# Mutating a minibinder against an isochorismatase-like protein

The target is an isochorismatase-like domain-containing protein from Desulfobacterales.

Target sequence: MKDTALLIIDIQNDYFPGGKMELENATGAAGNAAEILMHFRKKNLPVFHIQHESVHEGASFFLPGTKGQKINDRVKPLENETVLKKNFPNSFILTGLLEKLQKDKIKKIVLTGMMTFMCVDATARAAKDFGFHCTLIHDLR

Starting binder sequence: MRIPSFEDDDSLMDFIIDNVFDIFEVFFDADGNTVTVELKNGSSAVYRKTDDGRWELVEYTPPNQ

Predicted structure:
Amino acid sequence: MKDTALLIIDIQNDYFPGGKMELENATGAAGNAAEILMHFRKKNLPVFHIQHESVHEGASFFLPGTKGQKINDRVKPLENETVLKKNFPNSFILTGLLEKLQKDKIKKIVLTGMMTFMCVDATARAAKDFGFHCTLIHDLR
Amino acid sequence: MRIPSFEDDDSLMDFIIDNVFDIFEVFFDADGNTVTVELKNGSSAVYRKTDDGRWELVEYTPPNQ
Repeated sequence: MKDTALLIIDIQNDYFPGGKMELENATGAAGNAAEILMHFRKKNLPVFHIQHESVHEGASFFLPGTKGQKINDRVKPLENETVLKKNFPNSFILTGLLEKLQKDKIKKIVLTGMMTFMCVDATARAAKDFGFHCTLIHDLR
Repeated sequence: MRIPSFEDDDSLMDFIIDNVFDIFEVFFDADGNTVTVELKNGSSAVYRKTDDGRWELVEYTPPNQ
């Protein structure tokens, strides 16, 4: 039974060189995410891409319609993979993520993405509260 | 849970996916040749990738009492 899903959180161009909020380890983190993504695809396991869109006044990155808001090509979604846009650190808020996970009968979530102490942590905490079993995958760089 | 070694990258990834219930976090080193698996019971295992592509257990830390 395919009850394990991959959630890839916020691997988007503004976190990479030339973006509005470049992170020092973005390329390494994306590389790790890409390897895990390749494995999930080989096993035909569900993949959910979470794409942040900054809509608050004064926001400086992940702005709608910009290249910086697009998902980085290292983890480019396939047509059969789910992409959900969010406006909050918690990926469950107003995204339909919970409903889609429940529809697919997912019980286990492997989480990866950016940034560990913001969106990844907020999403992991919410997933545990909803009763999912979670494993976080980090880049140690 | 038993703490195995792995024959290739796919076996390591299968282990992570099959044991989400027991695994809290997984950390990959900057060069991708060392991985640390932290278990929900507080134990941890460190693996190093060998020249022939296997993952060899090089350190195991039992859970605190």

All structures and binding outcomes here are computed predictions that only experiments could confirm.

## Met13Gln + Ile17Val + Val20Thr + Glu25Gln

On the binder's helix, Met13 touches target Ile36 and His39, Ile17 meets target Thr4, His39, Phe40 and Leu45, and Val20 lies against target Lys108 and His133 through Thr135. On the binder's first strand, Glu25 touches target His138. Is this mutant likely to improve, impair or maintain binding?

It is predicted to impair binding, so the starting sequence remains the working design. The mutant cannot be placed reliably on the target. A less hydrophobic helix face may be responsible, though no mutation is isolated.

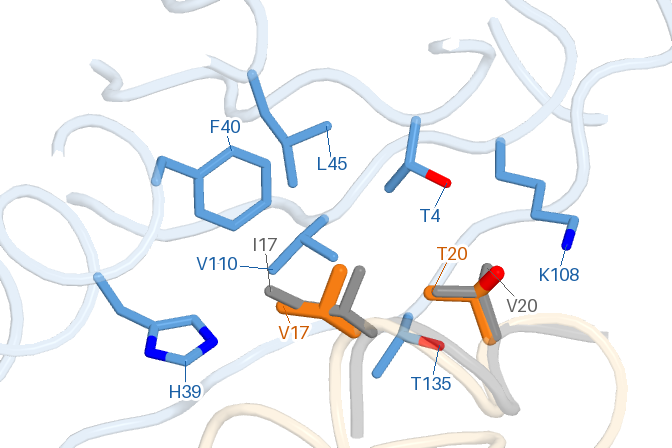
Val20Thr and Ile17Val, with old side chains gray, new ones orange, and target residues including Phe40, Leu45 and Thr135 blue. Dashes in these pictures mark polar contacts in a single prediction; the text goes by what most predictions agree on, which may be fewer bonds.

## Asp10Ser + Val20Gln + Phe27Asn + Phe28Leu

Binder Asp10 touches target His39 and forms a salt bridge with Lys42, while binder Val20 sits by target Thr135. Binder Phe27 contacts target His138 and Leu140, and binder Phe28 meets target Ile137. Would you expect to regret ordering this mutant?

Probably, since predicted binding gets worse. No dependable pose emerges, but giving up a charge pair and several hydrophobic surfaces is a plausible cause.

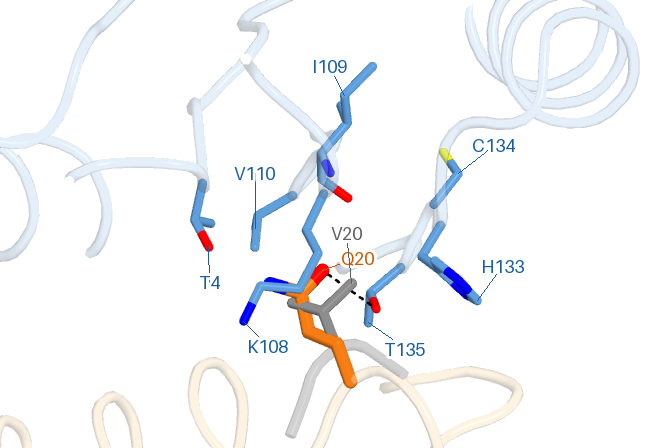
Val20Gln beside target Lys108, His133, Cys134 and Thr135.

## Ile17Phe

Binder Ile17 nestles among target Thr4, His39, Phe40 and Leu45. Is phenylalanine here predicted to improve on the working design?

No, it is a large step backward, and the modelled complex becomes uncertain. Both residues are hydrophobic, so shape is the likely problem: the site may lack room for a rigid ring.

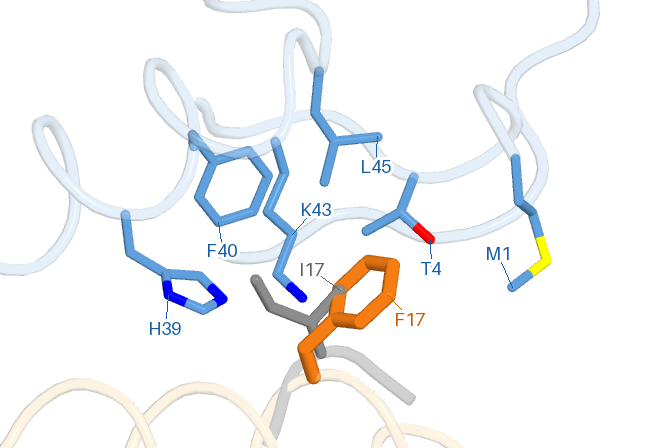
Ile17Phe among target Thr4, His39, Phe40 and Leu45.

## Asp14Gly + Ile17Val

Binder Asp14 hydrogen-bonds to target His39 and pairs with the charge of Lys43. A turn along the binder's helix, Ile17 meets target Phe40 and Leu45. Is this mutant predicted to bind more strongly?

No, it is predicted to bind more weakly, with no trustworthy pose. Glycine lacks the carboxylate and tends to loosen helices, while valine fills less space than isoleucine. Either could account for the loss.

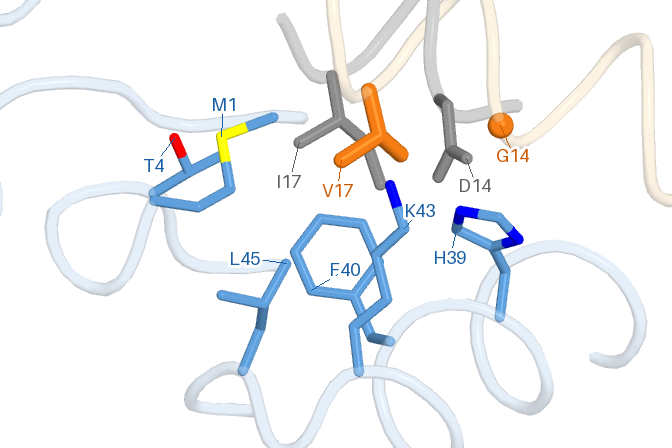
Asp14Gly and Ile17Val near target His39, Phe40, Lys43 and Leu45.

## Asp29Ser

Asp29, in a binder loop, only grazes target Leu140 and Arg141. Is serine expected to make binding worse?

No, predicted binding is about equal, and the mutation is not kept. Ser29 makes no lasting contact with the target, and the aspartate probably contributes little despite the nearby arginine.

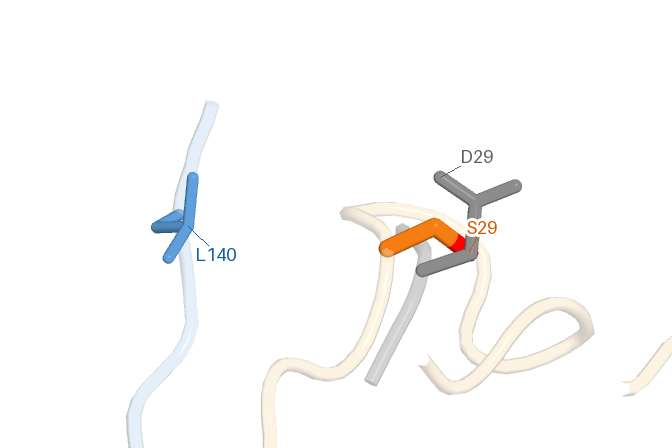
Asp29Ser near target Leu140.

## Ile16Tyr

Ile16, on the binder's helix, lightly brushes target Thr135 and Ile137. Would you estimate that tyrosine improves, impairs or maintains binding?

It is predicted to impair binding severely, leaving the binder's placement unresolved. Such faint contacts do not explain so large a loss. Tyrosine may crowd the interface or disturb the binder's own fold.

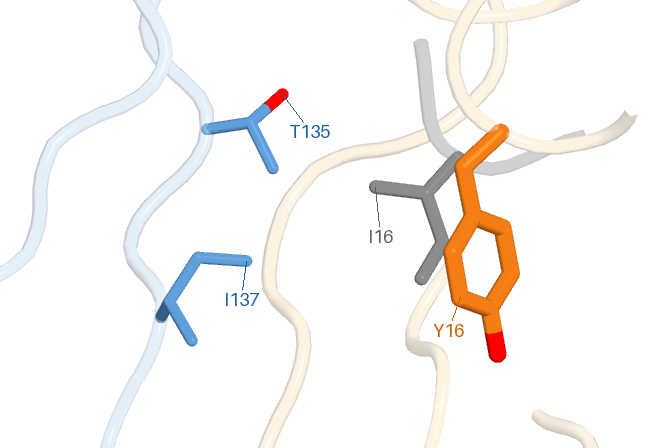
Ile16Tyr beside target Thr135 and Ile137.

## Phe21Glu

Phe21, at the end of the binder's helix, rests against target His133. Is a glutamate here something you would regret ordering?

No, it improves predicted binding, and this mutant becomes the working design. Glu21 still touches His133 and adds a salt bridge to target Lys108, while binder Val26 gains contact with target Ile137. An acid probably suits these polar, basic surroundings better than a hydrophobic ring does.

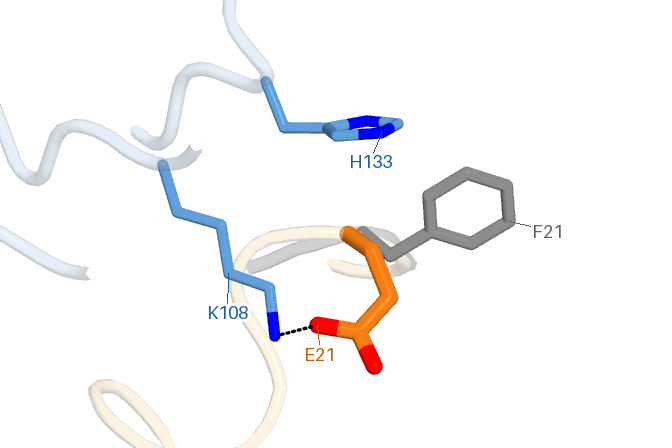
Phe21Glu with target Lys108 and His133.

## Val20Glu + Ile23Gln

Binder Val20 lies against target Lys108 and His133 through Thr135. Both it and Ile23, in the following binder loop, touch Thr135 and hydrogen-bond to it through their backbones. Is this mutant predicted to be an improvement?

No, it is a step backward. Glu20 loses steady contact, Gln23 moves to target Lys128, and binder Glu21 lets go of target Lys108 and His133. New backbone hydrogen bonds to target Lys108 and Cys134 apparently do not compensate. The hydrophobic pair may be what seats the binder over Thr135.

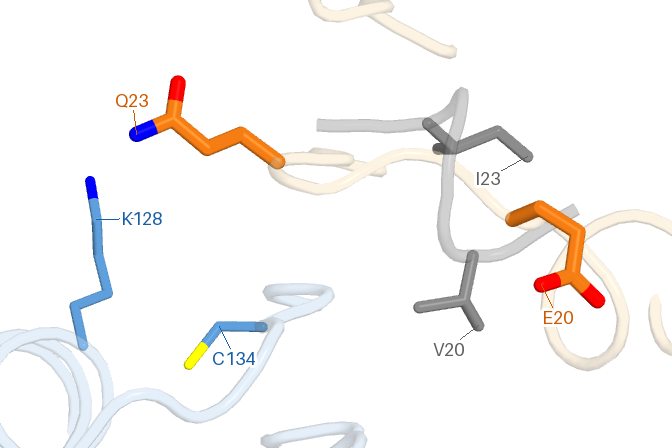
Val20Glu and Ile23Gln near target Lys128 and Cys134, with the old binder laid onto the new pose.

## Glu21Ser + Val26Arg

Binder Glu21 engages target Lys108 and His133. Binder Val26 pairs its backbone with target Leu136 and His138 and touches Ile137. Is this mutant predicted to bind more strongly?

No, its computed binding is far weaker, and no reliable complex emerges. Serine cannot make the salt bridge, and a long, charged arginine may fit poorly beside Ile137, but their effects cannot be separated.

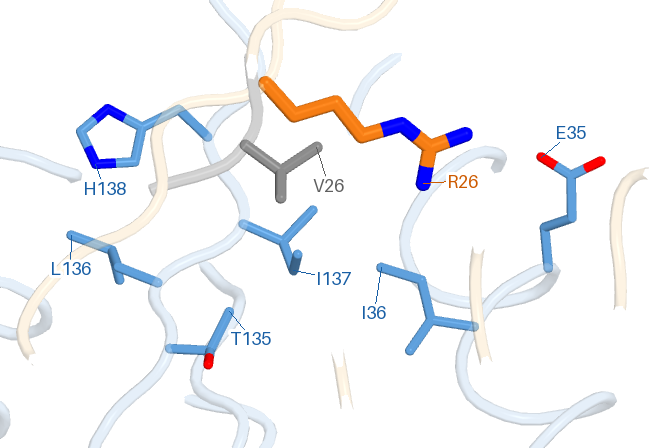
Val26Arg near target Ile36, Leu136, Ile137 and His138.

## Ile23Gln + Phe27Met

Binder Ile23 sits on target Thr135, and binder Phe27 covers target His138 and Leu140. Is this mutant expected to bind worse?

Yes, predicted binding is worse. Met27 keeps the same partners, but Gln23 leaves Thr135 for target His133 and loses its backbone hydrogen bond, while binder Phe24 now touches Thr135. That shift makes position 23 the likelier cause.

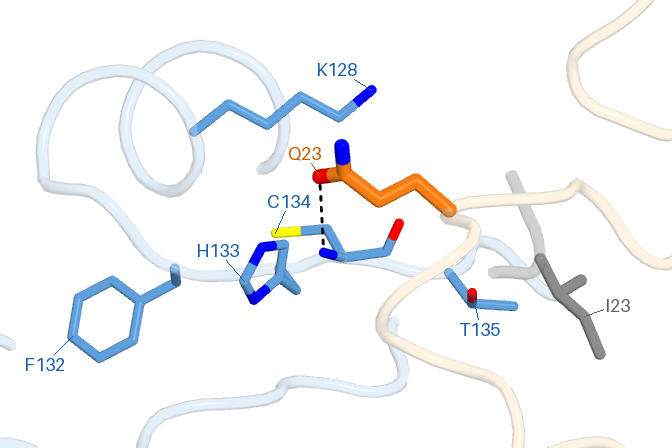
Ile23Gln near target His133, Cys134 and Thr135.

## Asp10Ile + Glu21Pro + Phe24Ile + Phe28Gly

Binder Asp10 and Glu21 form salt bridges with target Lys42 and Lys108, respectively. Binder Phe24 pairs backbones with target Leu136, as binder Phe28 does with target His138 and Leu140. Do you expect these mutations to improve, impair or maintain binding?

They greatly impair predicted binding, and the pose is uncertain. Both acids are gone, proline can distort a helix, and glycine makes a strand more flexible, so several causes may add up.

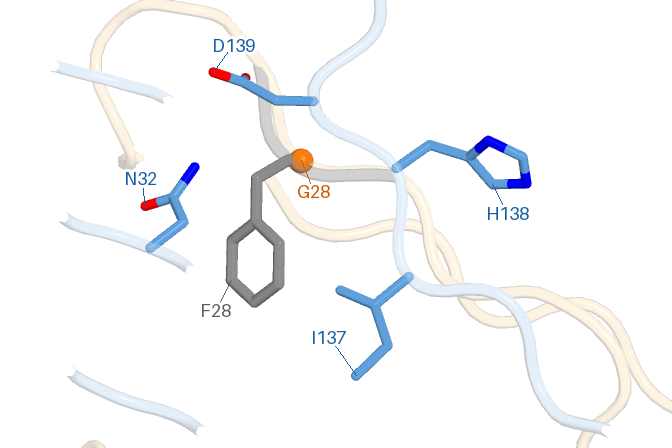
Phe28Gly near target Asn32, Ile137, His138 and Asp139.

## Phe27Leu + Lys40Thr

Binder Phe27 lies over target His138 and Leu140, while Lys40, in a binder loop, just reaches target His133 and Cys134. Would ordering this mutant be cause for regret?

Not really, as predicted binding is about unchanged, though neither mutation is kept. Leu27 holds the same contacts, suggesting that a ring is optional, and Thr40 has no steady partner. Binder Glu25 gains contact with His138, and binder Glu21 loses its salt bridge, which may therefore be dispensable.

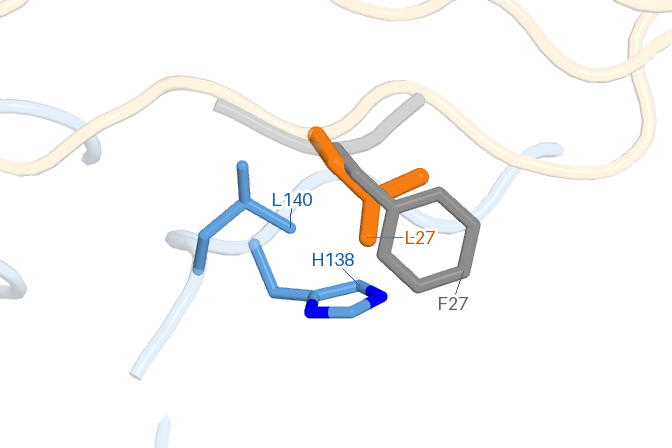
Phe27Leu against target His138 and Leu140.

## Met13Leu + Glu25Arg

Binder Met13 contacts target Ile36 and His39, and binder Glu25 only skims target Leu136 and His138 in the working design. Is this mutant predicted to do better?

Yes, it is an improvement, and both mutations are carried forward. Leu13 touches His39 and Arg25 leans on Leu136, although binder Glu21 loses its salt bridge and binder Val26 its contact with target Ile137. The contacts do not explain the gain. Perhaps leucine, being less flexible than methionine, settles more readily against the target helix.

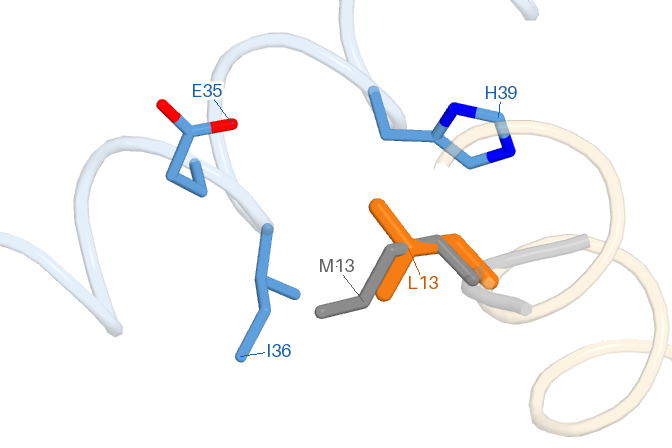
Met13Leu beside target Glu35, Ile36 and His39.

## Phe24Ala + Asp29Ser

Binder Phe24 holds target Leu136 through its backbone alone, and binder Asp29 now has no steady target contact. Is this mutant predicted to bind more strongly?

Yes, modelled binding is stronger, and it becomes the working design. Ala24 keeps the backbone bond, and Ser29 grazes target Asp139. Binder Arg25, Val26 and Phe27 gain contacts with target His138, Ile137 and Arg141, respectively. Since Asp29Ser alone is neutral in the starting design, the smaller residue at 24 is the likelier contributor, perhaps letting the strand lie closer.

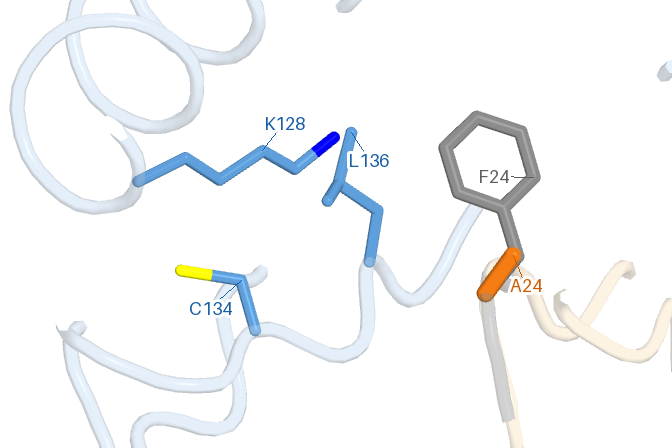
Phe24Ala near target Lys128, Cys134 and Leu136.

## Asp9Lys + Asp10Glu + Arg25Glu + Val35Ala

Binder Asp9 sits near target Glu35, also an acid, and binder Asp10 engages target His39 and Lys42. Binder Arg25 touches target His138, while Val35, on the binder's second strand, has no steady target partner. Is this mutant expected to bind worse?

No, it is predicted to bind better, and all these mutations join the working design. Lys9 forms a salt bridge with Glu35 and hydrogen-bonds to target Asn32. Glu10 keeps its partners, Glu25 hydrogen-bonds to His138, and Ala35 stays out of contact, while binder Val26 parts from target Ile137. Turning repulsion into attraction at position 9 is a plausible reason, though it is not tested alone.

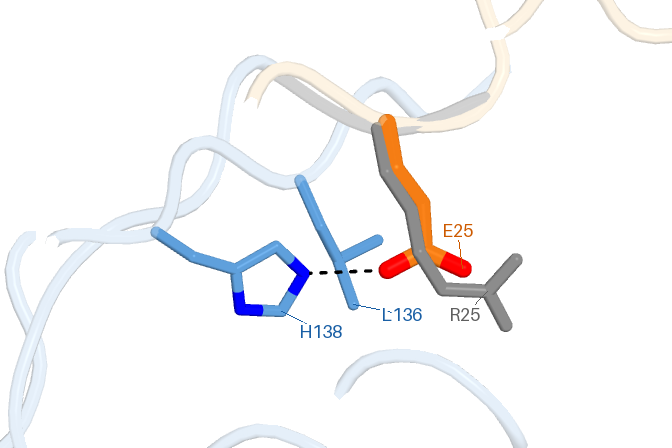
Arg25Glu with target Leu136 and His138.

## Ile17Trp + Val26Leu

Binder Ile17 fits against target Phe40 and Leu45, and binder Val26 pairs backbones with target Leu136 and His138. Are these larger residues likely to improve, impair or maintain binding?

Predicted binding is sharply impaired, with no convincing pose. Tryptophan probably overfills the site, consistent with Ile17Phe, although Leu26 may contribute.

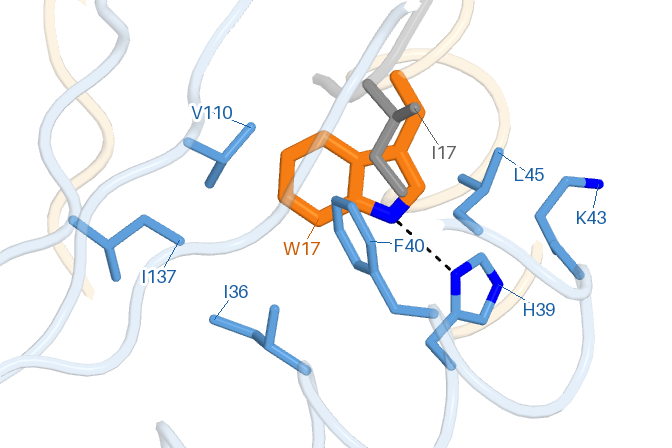
Ile17Trp among target Ile36, His39, Phe40 and Leu45.

## Gly32Ser + Asn41Asp

Gly32 and Asn41 lie in binder loops without lasting target contacts. Would you regret ordering this pair?

Not really, because computed binding stays about the same, and the working design is retained. Neither Ser32 nor Asp41 engages the target, which probably explains the lack of effect.

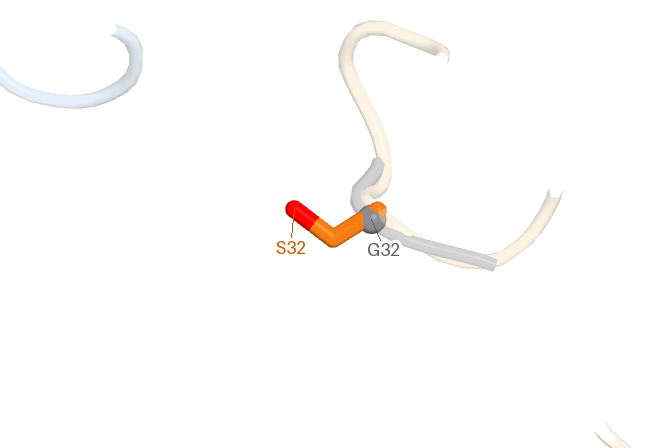
Gly32Ser, with no target residue close enough to be drawn.

## What the predictions favor

The best design carries Asp9Lys + Asp10Glu + Met13Leu + Phe21Glu + Phe24Ala + Asp29Ser + Val35Ala, with position 25 back at glutamate. It is predicted to bind far better than the start, and its interface is modelled with confidence.

Final binder sequence: MRIPSFEDKESLLDFIIDNVEDIAEVFFSADGNTATVELKNGSSAVYRKTDDGRWELVEYTPPNQ

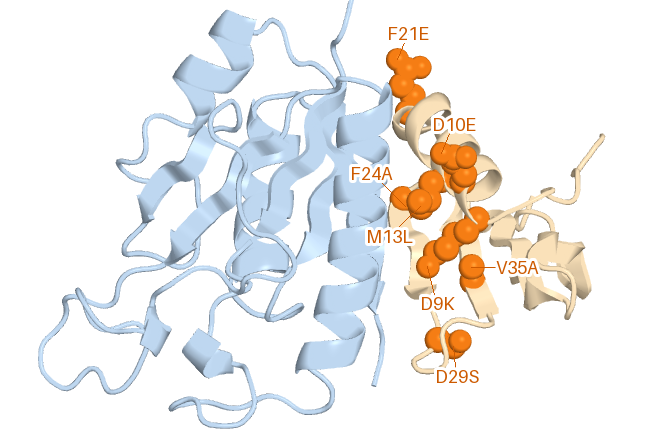
The final complex, with the target pale blue, the binder pale orange, and side chains that differ from the start as orange spheres.

On the binder's helix, the predictions favor aliphatic residues: Leu13 against target Ile36 and His39, Ile17 against target Phe40 and Leu45, and Val20, with Ile23 from the next loop, over target Thr135. Complementary charges surround them, with lysine at 9 facing target Glu35 and acids at 10 and 14 facing target Lys42 and Lys43. Glutamate is preferred to phenylalanine at 21, near target Lys108 and His133, even though its salt bridge does not persist.

The binder's strand from 24 to 28 pairs its backbone with target Leu136, His138 and Leu140. The favored design has a small residue at 24, glutamate at 25 to hydrogen-bond with His138, and hydrophobic residues at 26 to 28, with leucine apparently tolerated at 27.

The clearest thing to avoid is a bulky aromatic residue at binder position 16 or 17. Combined mutants also argue, less directly, against polar residues at 20 and 23, arginine at 26, and glycine or proline in the contacting helix and strand.